# Sequence changes in a minibinder against a PD-(D/E)XK endonuclease-like protein

The target is a PD-(D/E)XK endonuclease-like domain-containing protein.

Target sequence: MNLPKKDKHGVSILSYSQIATFKKSKADFYDRYILQKPFEGNEYTYFGLKVGEALEKNDFSLFSDPEKTILKQVTRLHEFERSVFLEYKDHGFYLVGYIDTISEDFTRIIDYKTGGLGKEKQYSDTEYNQLHIYALAIKQDLGLDVKDASVEFIRRGGNAYRGQKLFVKDEKPIVIPQDLSEERLKHVYWDILSTAKEIEKFYKENKY

Starting binder sequence: MSSSMSELRRAAARSMEDFFQSIMSYMGIEESRAFLRAIRRRGRRAFFAELAAEAAGAPDDDPEGFIARVRELIREALR

A model of the two together, with the target as the first chain:
Amino acid sequence: MNLPKKDKHGVSILSYSQIATFKKSKADFYDRYILQKPFEGNEYTYFGLKVGEALEKNDFSLFSDPEKTILKQVTRLHEFERSVFLEYKDHGFYLVGYIDTISEDFTRIIDYKTGGLGKEKQYSDTEYNQLHIYALAIKQDLGLDVKDASVEFIRRGGNAYRGQKLFVKDEKPIVIPQDLSEERLKHVYWDILSTAKEIEKFYKENKY
Amino acid sequence: MSSSMSELRRAAARSMEDFFQSIMSYMGIEESRAFLRAIRRRGRRAFFAELAAEAAGAPDDDPEGFIARVRELIREALR
Repeated sequence: MNLPKKDKHGVSILSYSQIATFKKSKADFYDRYILQKPFEGNEYTYFGLKVGEALEKNDFSLFSDPEKTILKQVTRLHEFERSVFLEYKDHGFYLVGYIDTISEDFTRIIDYKTGGLGKEKQYSDTEYNQLHIYALAIKQDLGLDVKDASVEFIRRGGNAYRGQKLFVKDEKPIVIPQDLSEERLKHVYWDILSTAKEIEKFYKENKY
Repeated sequence: MSSSMSELRRAAARSMEDFFQSIMSYMGIEESRAFLRAIRRRGRRAFFAELAAEAAGAPDDDPEGFIARVRELIREALR
């Protein structure tokens, strides 16, 4: 593997965000990682960060009382923003990611998502693999098997394109379990490798 | 490896992730593991802000001096 970012021994460095962006939109990947445009948030991005920070800090002071009622129902585990490291030793790269929240014994992991109507359905899709990557990284680093992984989805209301403030909708958070079967984890491991090779090819085709 | 701070500063302007990856480019895998542990201990956003400030104040031609400072901060975080 030969990517632009390498450690001092020539091992290529990837983030989960690069993998996810490439799979979602090659055009977005091009803008962010080839053209290297600065991160440009919008109201929806900042809302997600606001919710995530509130959950991490257990501090809902920036939210209304109805919003607090919903956010207090979201599961908070022992540790937040734990970095993970998944090495593809025979392929010359490693992957870095950050877990939203993890239990003290490392057996339970949760990823927080916010979104509008119907957006929760994408986290039941077999294309979603963020928590699976984290489970693989925990197994590789610690020898521990994650037993329970779920997305906790928080419904967002409002429309910033119409000047309306975004808010946590008065709707119970949705818990979306993830399949951590050996078959699913093996598939995710190789799918990430395949994607990394496509990214390498994409860089070669788009020399800057 | 760049012999100047310009790429590290540009990476910081682009994103936290890009900046951290740029720092990791001066490290081997075990040191990068330690760096990731330090990020966890200090808090991702807080450590980014601290390291970005260090990068902004570092001499333009001394990225190795900046990385030496980062190593000091990693040791402090893991103490």

All structures and outcomes here are computed predictions of the binding interface, not measurements.

## Gln21 to Ile and Met27 to Leu

Q: Is changing the binder's Gln21 to Ile and Met27 to Leu an upgrade over the starting design?

A: Yes, it is a predicted upgrade, and this variant becomes the reference, the best design so far. In binder helix 2, Ile21 gives up a hydrogen bond to target Gln18 but rests against target Lys5 as well as Ile13. Loop residue 27 keeps its backbone hydrogen bond to target Lys8. A hydrophobic side chain plausibly suits target Ile13, though neither change is tested alone.

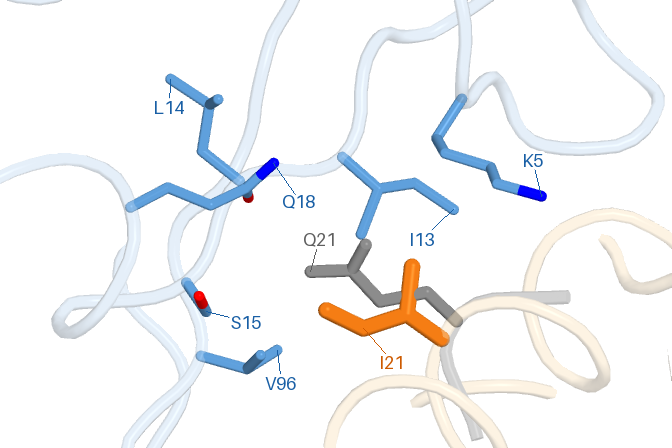
Gln21 to Ile near target Lys5, Ile13 and Gln18, with the old side chain gray, the new one orange and target residues blue. Here and below, any dashes link polar atoms that lie close in one sampled model; only those that persist from model to model count as bonds in the text.

## Glu17 to Lys and Ile29 to Val

Q: True or false: Glu17 to Lys with Ile29 to Val would cost some binding.

A: True, predicted binding falls sharply, and the reference stays. In the reference, Glu17 hydrogen-bonds to target Ser15 and Ser17, while Ile29 in helix 3 nestles against target Phe85, Glu87 and Tyr94. The variant cannot be placed reliably on the target, so the reversed charge, the shorter side chain or both could be responsible.

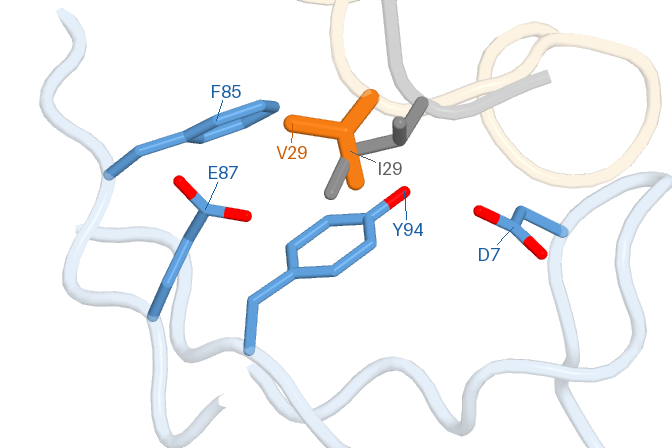
Ile29 to Val near target Asp7, Phe85, Glu87 and Tyr94.

## Glu7 to Ile and Leu36 to Asn

Q: Would dropping Glu7 to Ile with Leu36 to Asn mean missing a better binder?

A: No, predicted binding is about the same, so neither is kept. Position 7 in helix 1 loses its salt bridge to target Lys5. In helix 3, Asn36 still meets target Ser83 and Phe85, and binder Phe20 now joins it there, perhaps offsetting the loss.

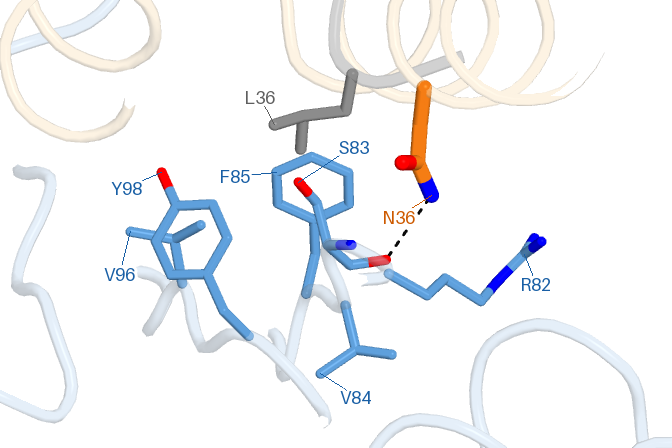
Leu36 to Asn near target Ser83 and Phe85.

## Ser22 to Asp and Tyr26 to His

Q: Is binding lower or higher after Ser22 to Asp and Tyr26 to His?

A: Higher in the prediction, and both helix 2 changes join the reference. Ser22 only grazes target Lys5, whereas the negatively charged Asp22 forms a salt bridge with it. Position 26 has little contact with target Lys8 either way, and binder Arg40 gains a salt bridge to target Asp141. Pairing with Lys5 is a likely explanation, but the variant does not isolate it.

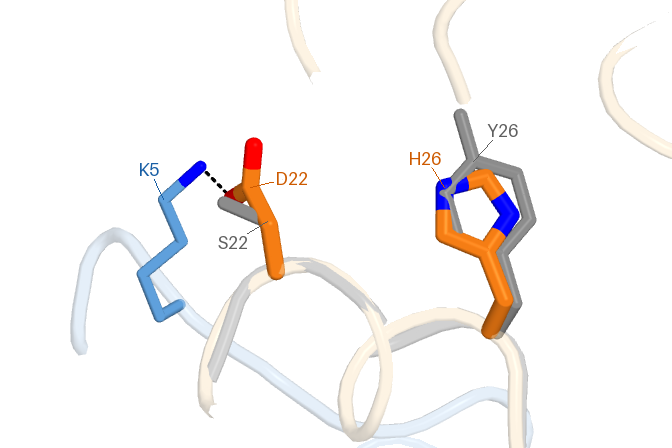
Ser22 to Asp and Tyr26 to His, shown with target Lys5.

## Arg40 to Asn

Q: Is Arg40 to Asn favorable or unfavorable for binding?

A: Favorable, as modelled, and this variant becomes the reference. Arg40 in helix 3 holds its positive charge close to target Arg82. Asn40 keeps contact with Arg82 and a hydrogen bond to the target's Ser83 backbone, while binder Arg44 gains a hydrogen bond to Ser83. That bond and the relief from repulsion seem to outweigh the lost salt bridge to target Asp141.

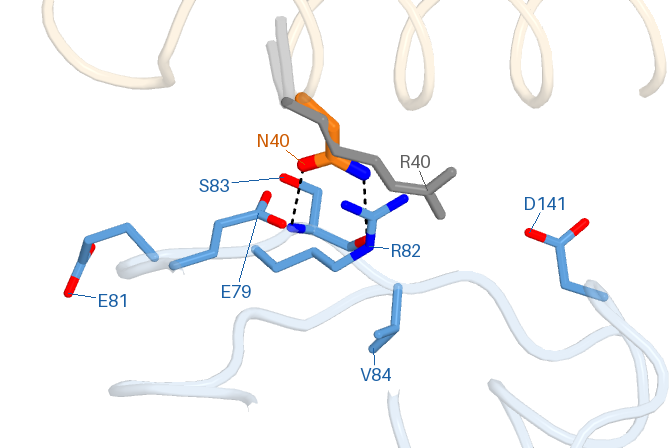
Arg40 to Asn near target Arg82, Ser83 and Asp141.

## Ser25 to Arg

Q: Is Ser25 to Arg an upgrade over the reference?

A: No, it is a predicted sideways move, and Ser25 stays. This helix 2 position bonds to target Lys8 backbone to backbone, which either residue can do. The longer arginine also reaches target Lys5 and Lys6, but placing a positive charge among lysines may cancel any benefit.

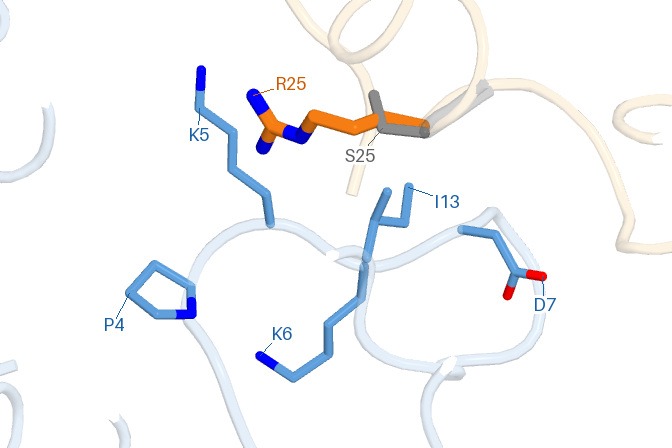
Ser25 to Arg near target Lys5 and Lys6.

## Arg33 to Gln

Q: True or false: Arg33 to Gln would cost some binding.

A: False, predicted binding is retained, though without a gain the reference stands. In helix 3, Gln33 still lies against target Phe85 but loses arginine's salt bridge to target Glu87. That charge pair appears to contribute little.

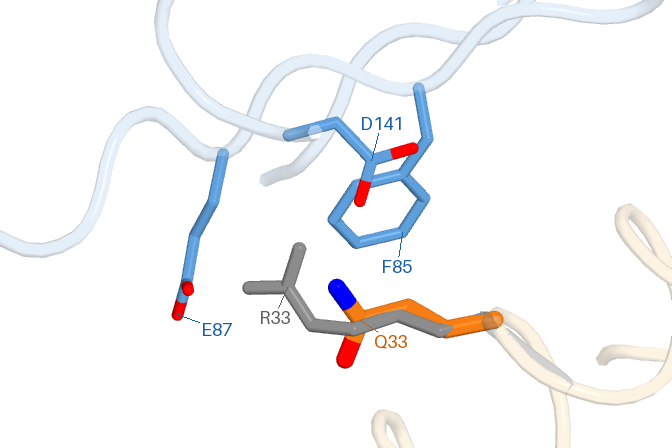
Arg33 to Gln near target Phe85 and Glu87.

## Glu7 to Gln and Met24 to Val

Q: Would passing over Glu7 to Gln with Met24 to Val mean missing a better binder?

A: No, predicted binding declines, and the variant is dropped. Position 7 has no lasting target contact before or after. Met24 in helix 2 spans target Ile13, Tyr94 and Val96, and the shorter, branched valine no longer reaches Val96. Hydrogen bonds from binder Ile29 to target Asp7 and binder Ser32 to target Tyr94 also disappear, suggesting a disturbed fit around position 24.

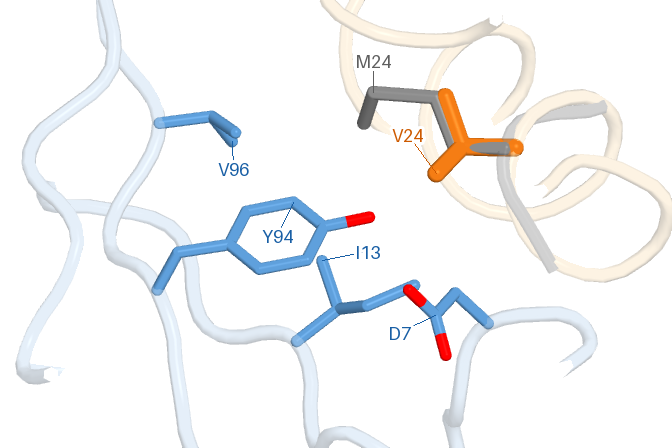
Met24 to Val near target Ile13, Tyr94 and Val96.

## Arg14 to Lys and Leu36 to Ala

Q: Is binding lower or higher after Arg14 to Lys and Leu36 to Ala?

A: Neither, it is computed to be essentially the same, and the reference holds. In helix 1, Lys14 only brushes target Gln36, where arginine rests more fully. Ala36 keeps target Phe85 but loses Ser83. New contacts, including a salt bridge from binder Arg37 to target Asp141, may compensate.

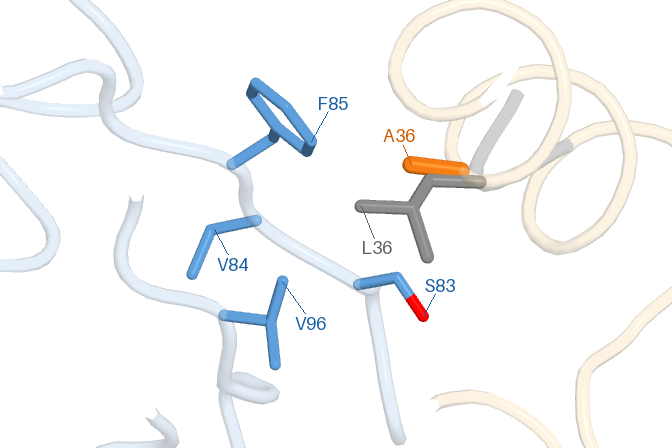
Leu36 to Ala near target Ser83 and Phe85.

## Ser25 to Lys and Arg45 to Asn

Q: Is Ser25 to Lys with Arg45 to Asn favorable or unfavorable?

A: Neither, the pair looks neutral in the prediction and is not kept. Lys25 preserves the backbone bond to target Lys8 and adds contact with target Lys5 and Lys6. In helix 4, Asn45 loses the salt bridge to target Glu56. These effects may be small, or they may cancel.

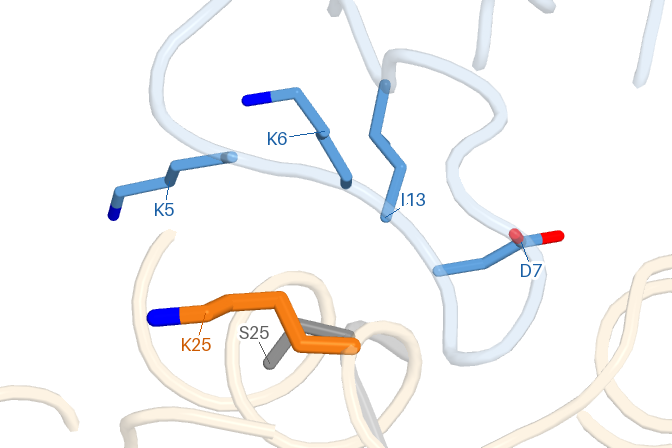
Ser25 to Lys near target Lys5 and Lys6.

## Asn40 to Tyr

Q: Is Asn40 to Tyr an upgrade over the reference?

A: No, it is a large predicted downgrade, so Asn40 stays. Tyrosine hydrogen-bonds to target Glu79 but abandons the target's Ser83 backbone. Binder Arg44 also loses its bond to Ser83 and its close fit against target Glu81. The ring probably cannot sit where the compact amide does.

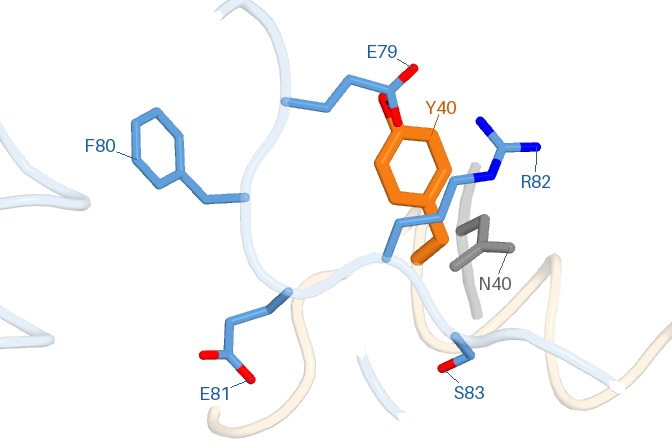
Asn40 to Tyr near target Glu79, Arg82 and Ser83.

## Met24 to Trp and Arg45 to Tyr

Q: True or false: Met24 to Trp with Arg45 to Tyr would cost some binding.

A: True, the predicted loss is large, and the reference is unchanged. Trp24 touches target Ile13 and Val96 but loses Tyr94, and Tyr45 cannot form the salt bridge to target Glu56. Binder Ile29, Ser32 and Arg44 lose their hydrogen bonds to target Asp7, Tyr94 and Ser83, respectively. Added bulk may shift the binder, though either ring could be the cause.

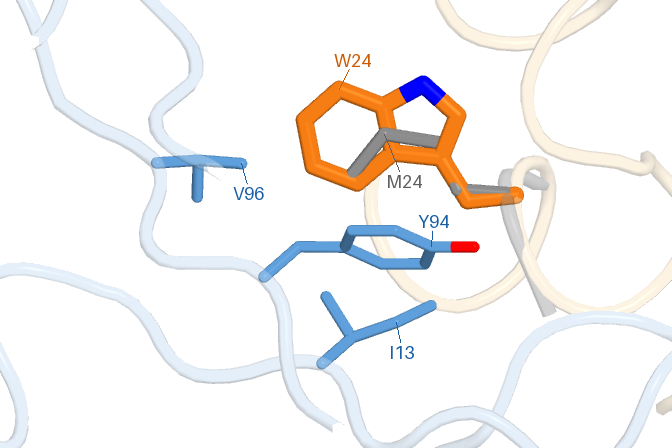
Met24 to Trp near target Ile13, Tyr94 and Val96.

## Met24 to Gln and Leu36 to Ala

Q: Would leaving out Met24 to Gln with Leu36 to Ala mean missing a better binder?

A: No, it is expected to bind about the same and is set aside. Gln24 trades methionine's hydrophobic contacts for a hydrogen bond to target Tyr94, while Ala36 only skims target Ser83 and Phe85. Glutamine is unbranched near the backbone and similar to methionine in length, so shape may matter here more than hydrophobicity alone.

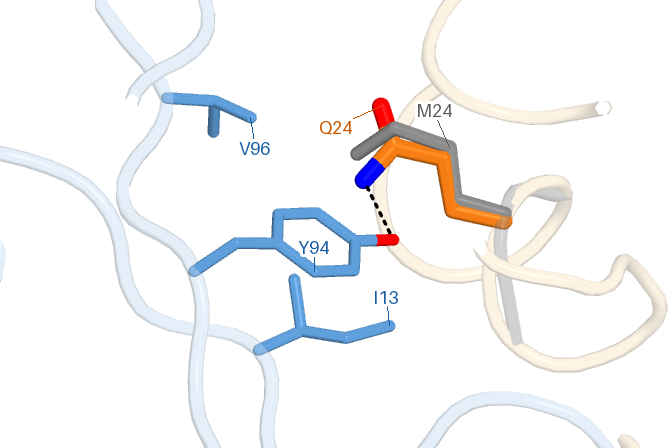
Met24 to Gln near target Ile13, Tyr94 and Val96.

## Glu17 to Asp

Q: Is binding lower or higher after Glu17 to Asp?

A: Neither, predicted binding is essentially unchanged, and Glu17 stays. The shorter acid in helix 2 keeps the hydrogen bond to target Ser17 but loses target Ser15, which suggests that contact is dispensable.

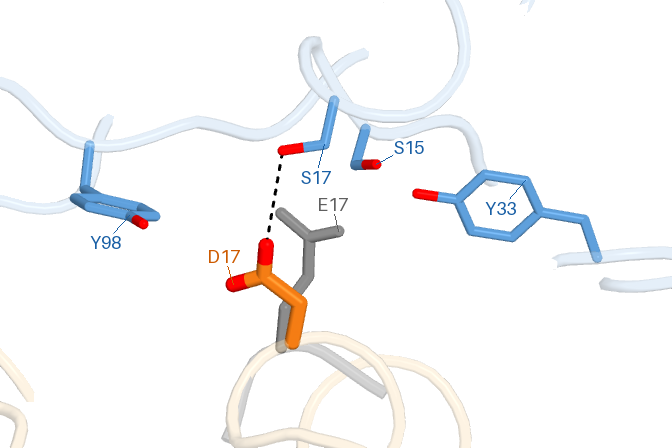
Glu17 to Asp near target Ser15 and Ser17.

## Arg14 to Ala and Arg33 to Phe

Q: Is Arg14 to Ala with Arg33 to Phe favorable or unfavorable?

A: Neither, the modelled effect is neutral, and the reference remains. Ala14 loses contact with target Gln36. Phe33 gives up the salt bridge to target Glu87 and sits against the aromatic target residues Phe85 and Tyr94. Meanwhile binder Met24 loses Tyr94 and binder Ile29 loses Phe85, so the ring may simply take over its neighbors' contacts.

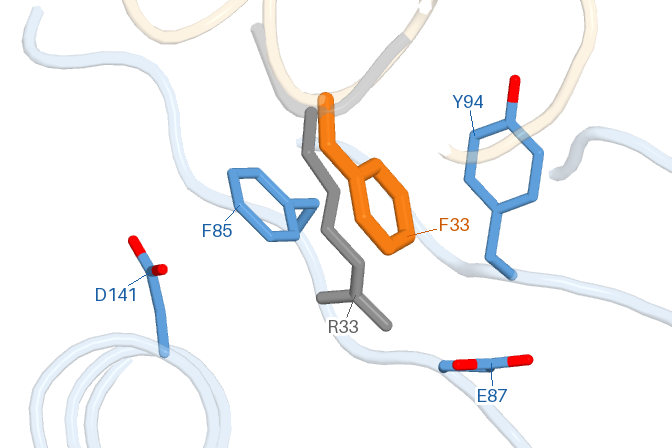
Arg33 to Phe near target Phe85, Glu87 and Tyr94.

## Ser25 to Asn

Q: Is Ser25 to Asn an upgrade over the reference?

A: No, the prediction is a sideways move, and the change is not kept. Asn25 retains the backbone bond to target Lys8 and adds a hydrogen bond to the target's Lys6 backbone. The new bond may do little more than replace one to water.

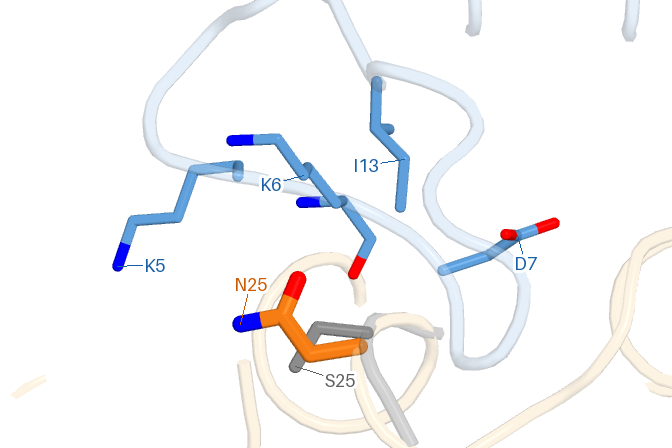
Ser25 to Asn near target Lys5, Lys6 and Asp7.

## The resulting design

The best design carries Gln21 to Ile, Ser22 to Asp, Tyr26 to His, Met27 to Leu and Arg40 to Asn. Its predicted binding is far better than the starting design's, and its interface is modelled with confidence.

Final binder sequence: MSSSMSELRRAAARSMEDFFIDIMSHLGIEESRAFLRAINRRGRRAFFAELAAEAAGAPDDDPEGFIARVRELIREALR

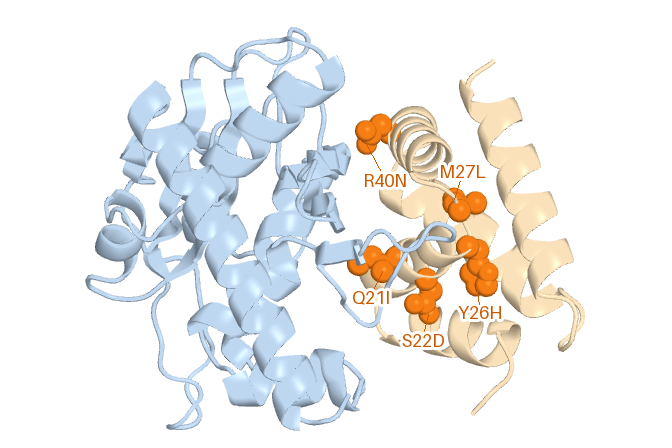
The final complex, with the target pale blue, the binder pale orange and side chains that differ from the start as orange spheres.

## What this target wants from a binder

Along binder helix 2, the predictions favor hydrophobic Ile21 against target Ile13 and acidic Asp22 beside target Lys5, although each arrives with a companion change. Position 24 faces target Ile13, Tyr94 and Val96 and appears to need a flexible, medium-length side chain such as Met or Gln. Variants carrying Val or Trp there fare worse.

At binder position 40, the predictions favor compact, neutral Asn, which bonds to the target's Ser83 backbone while binder Arg44 engages target Glu81 and Ser83. Single changes argue against both Arg, with its positive charge beside target Arg82, and bulky Tyr.

The predictions also support keeping an acid at binder position 17, near target Ser17, and Ile29 against target Phe85 and Tyr94, since Lys17 with Val29 fares far worse. Binder positions 14, 25, 33 and 36 tolerate the substitutions tried, with position 25 holding target Lys8 through its backbone. Extra side-chain contacts at 25 bring no predicted gain.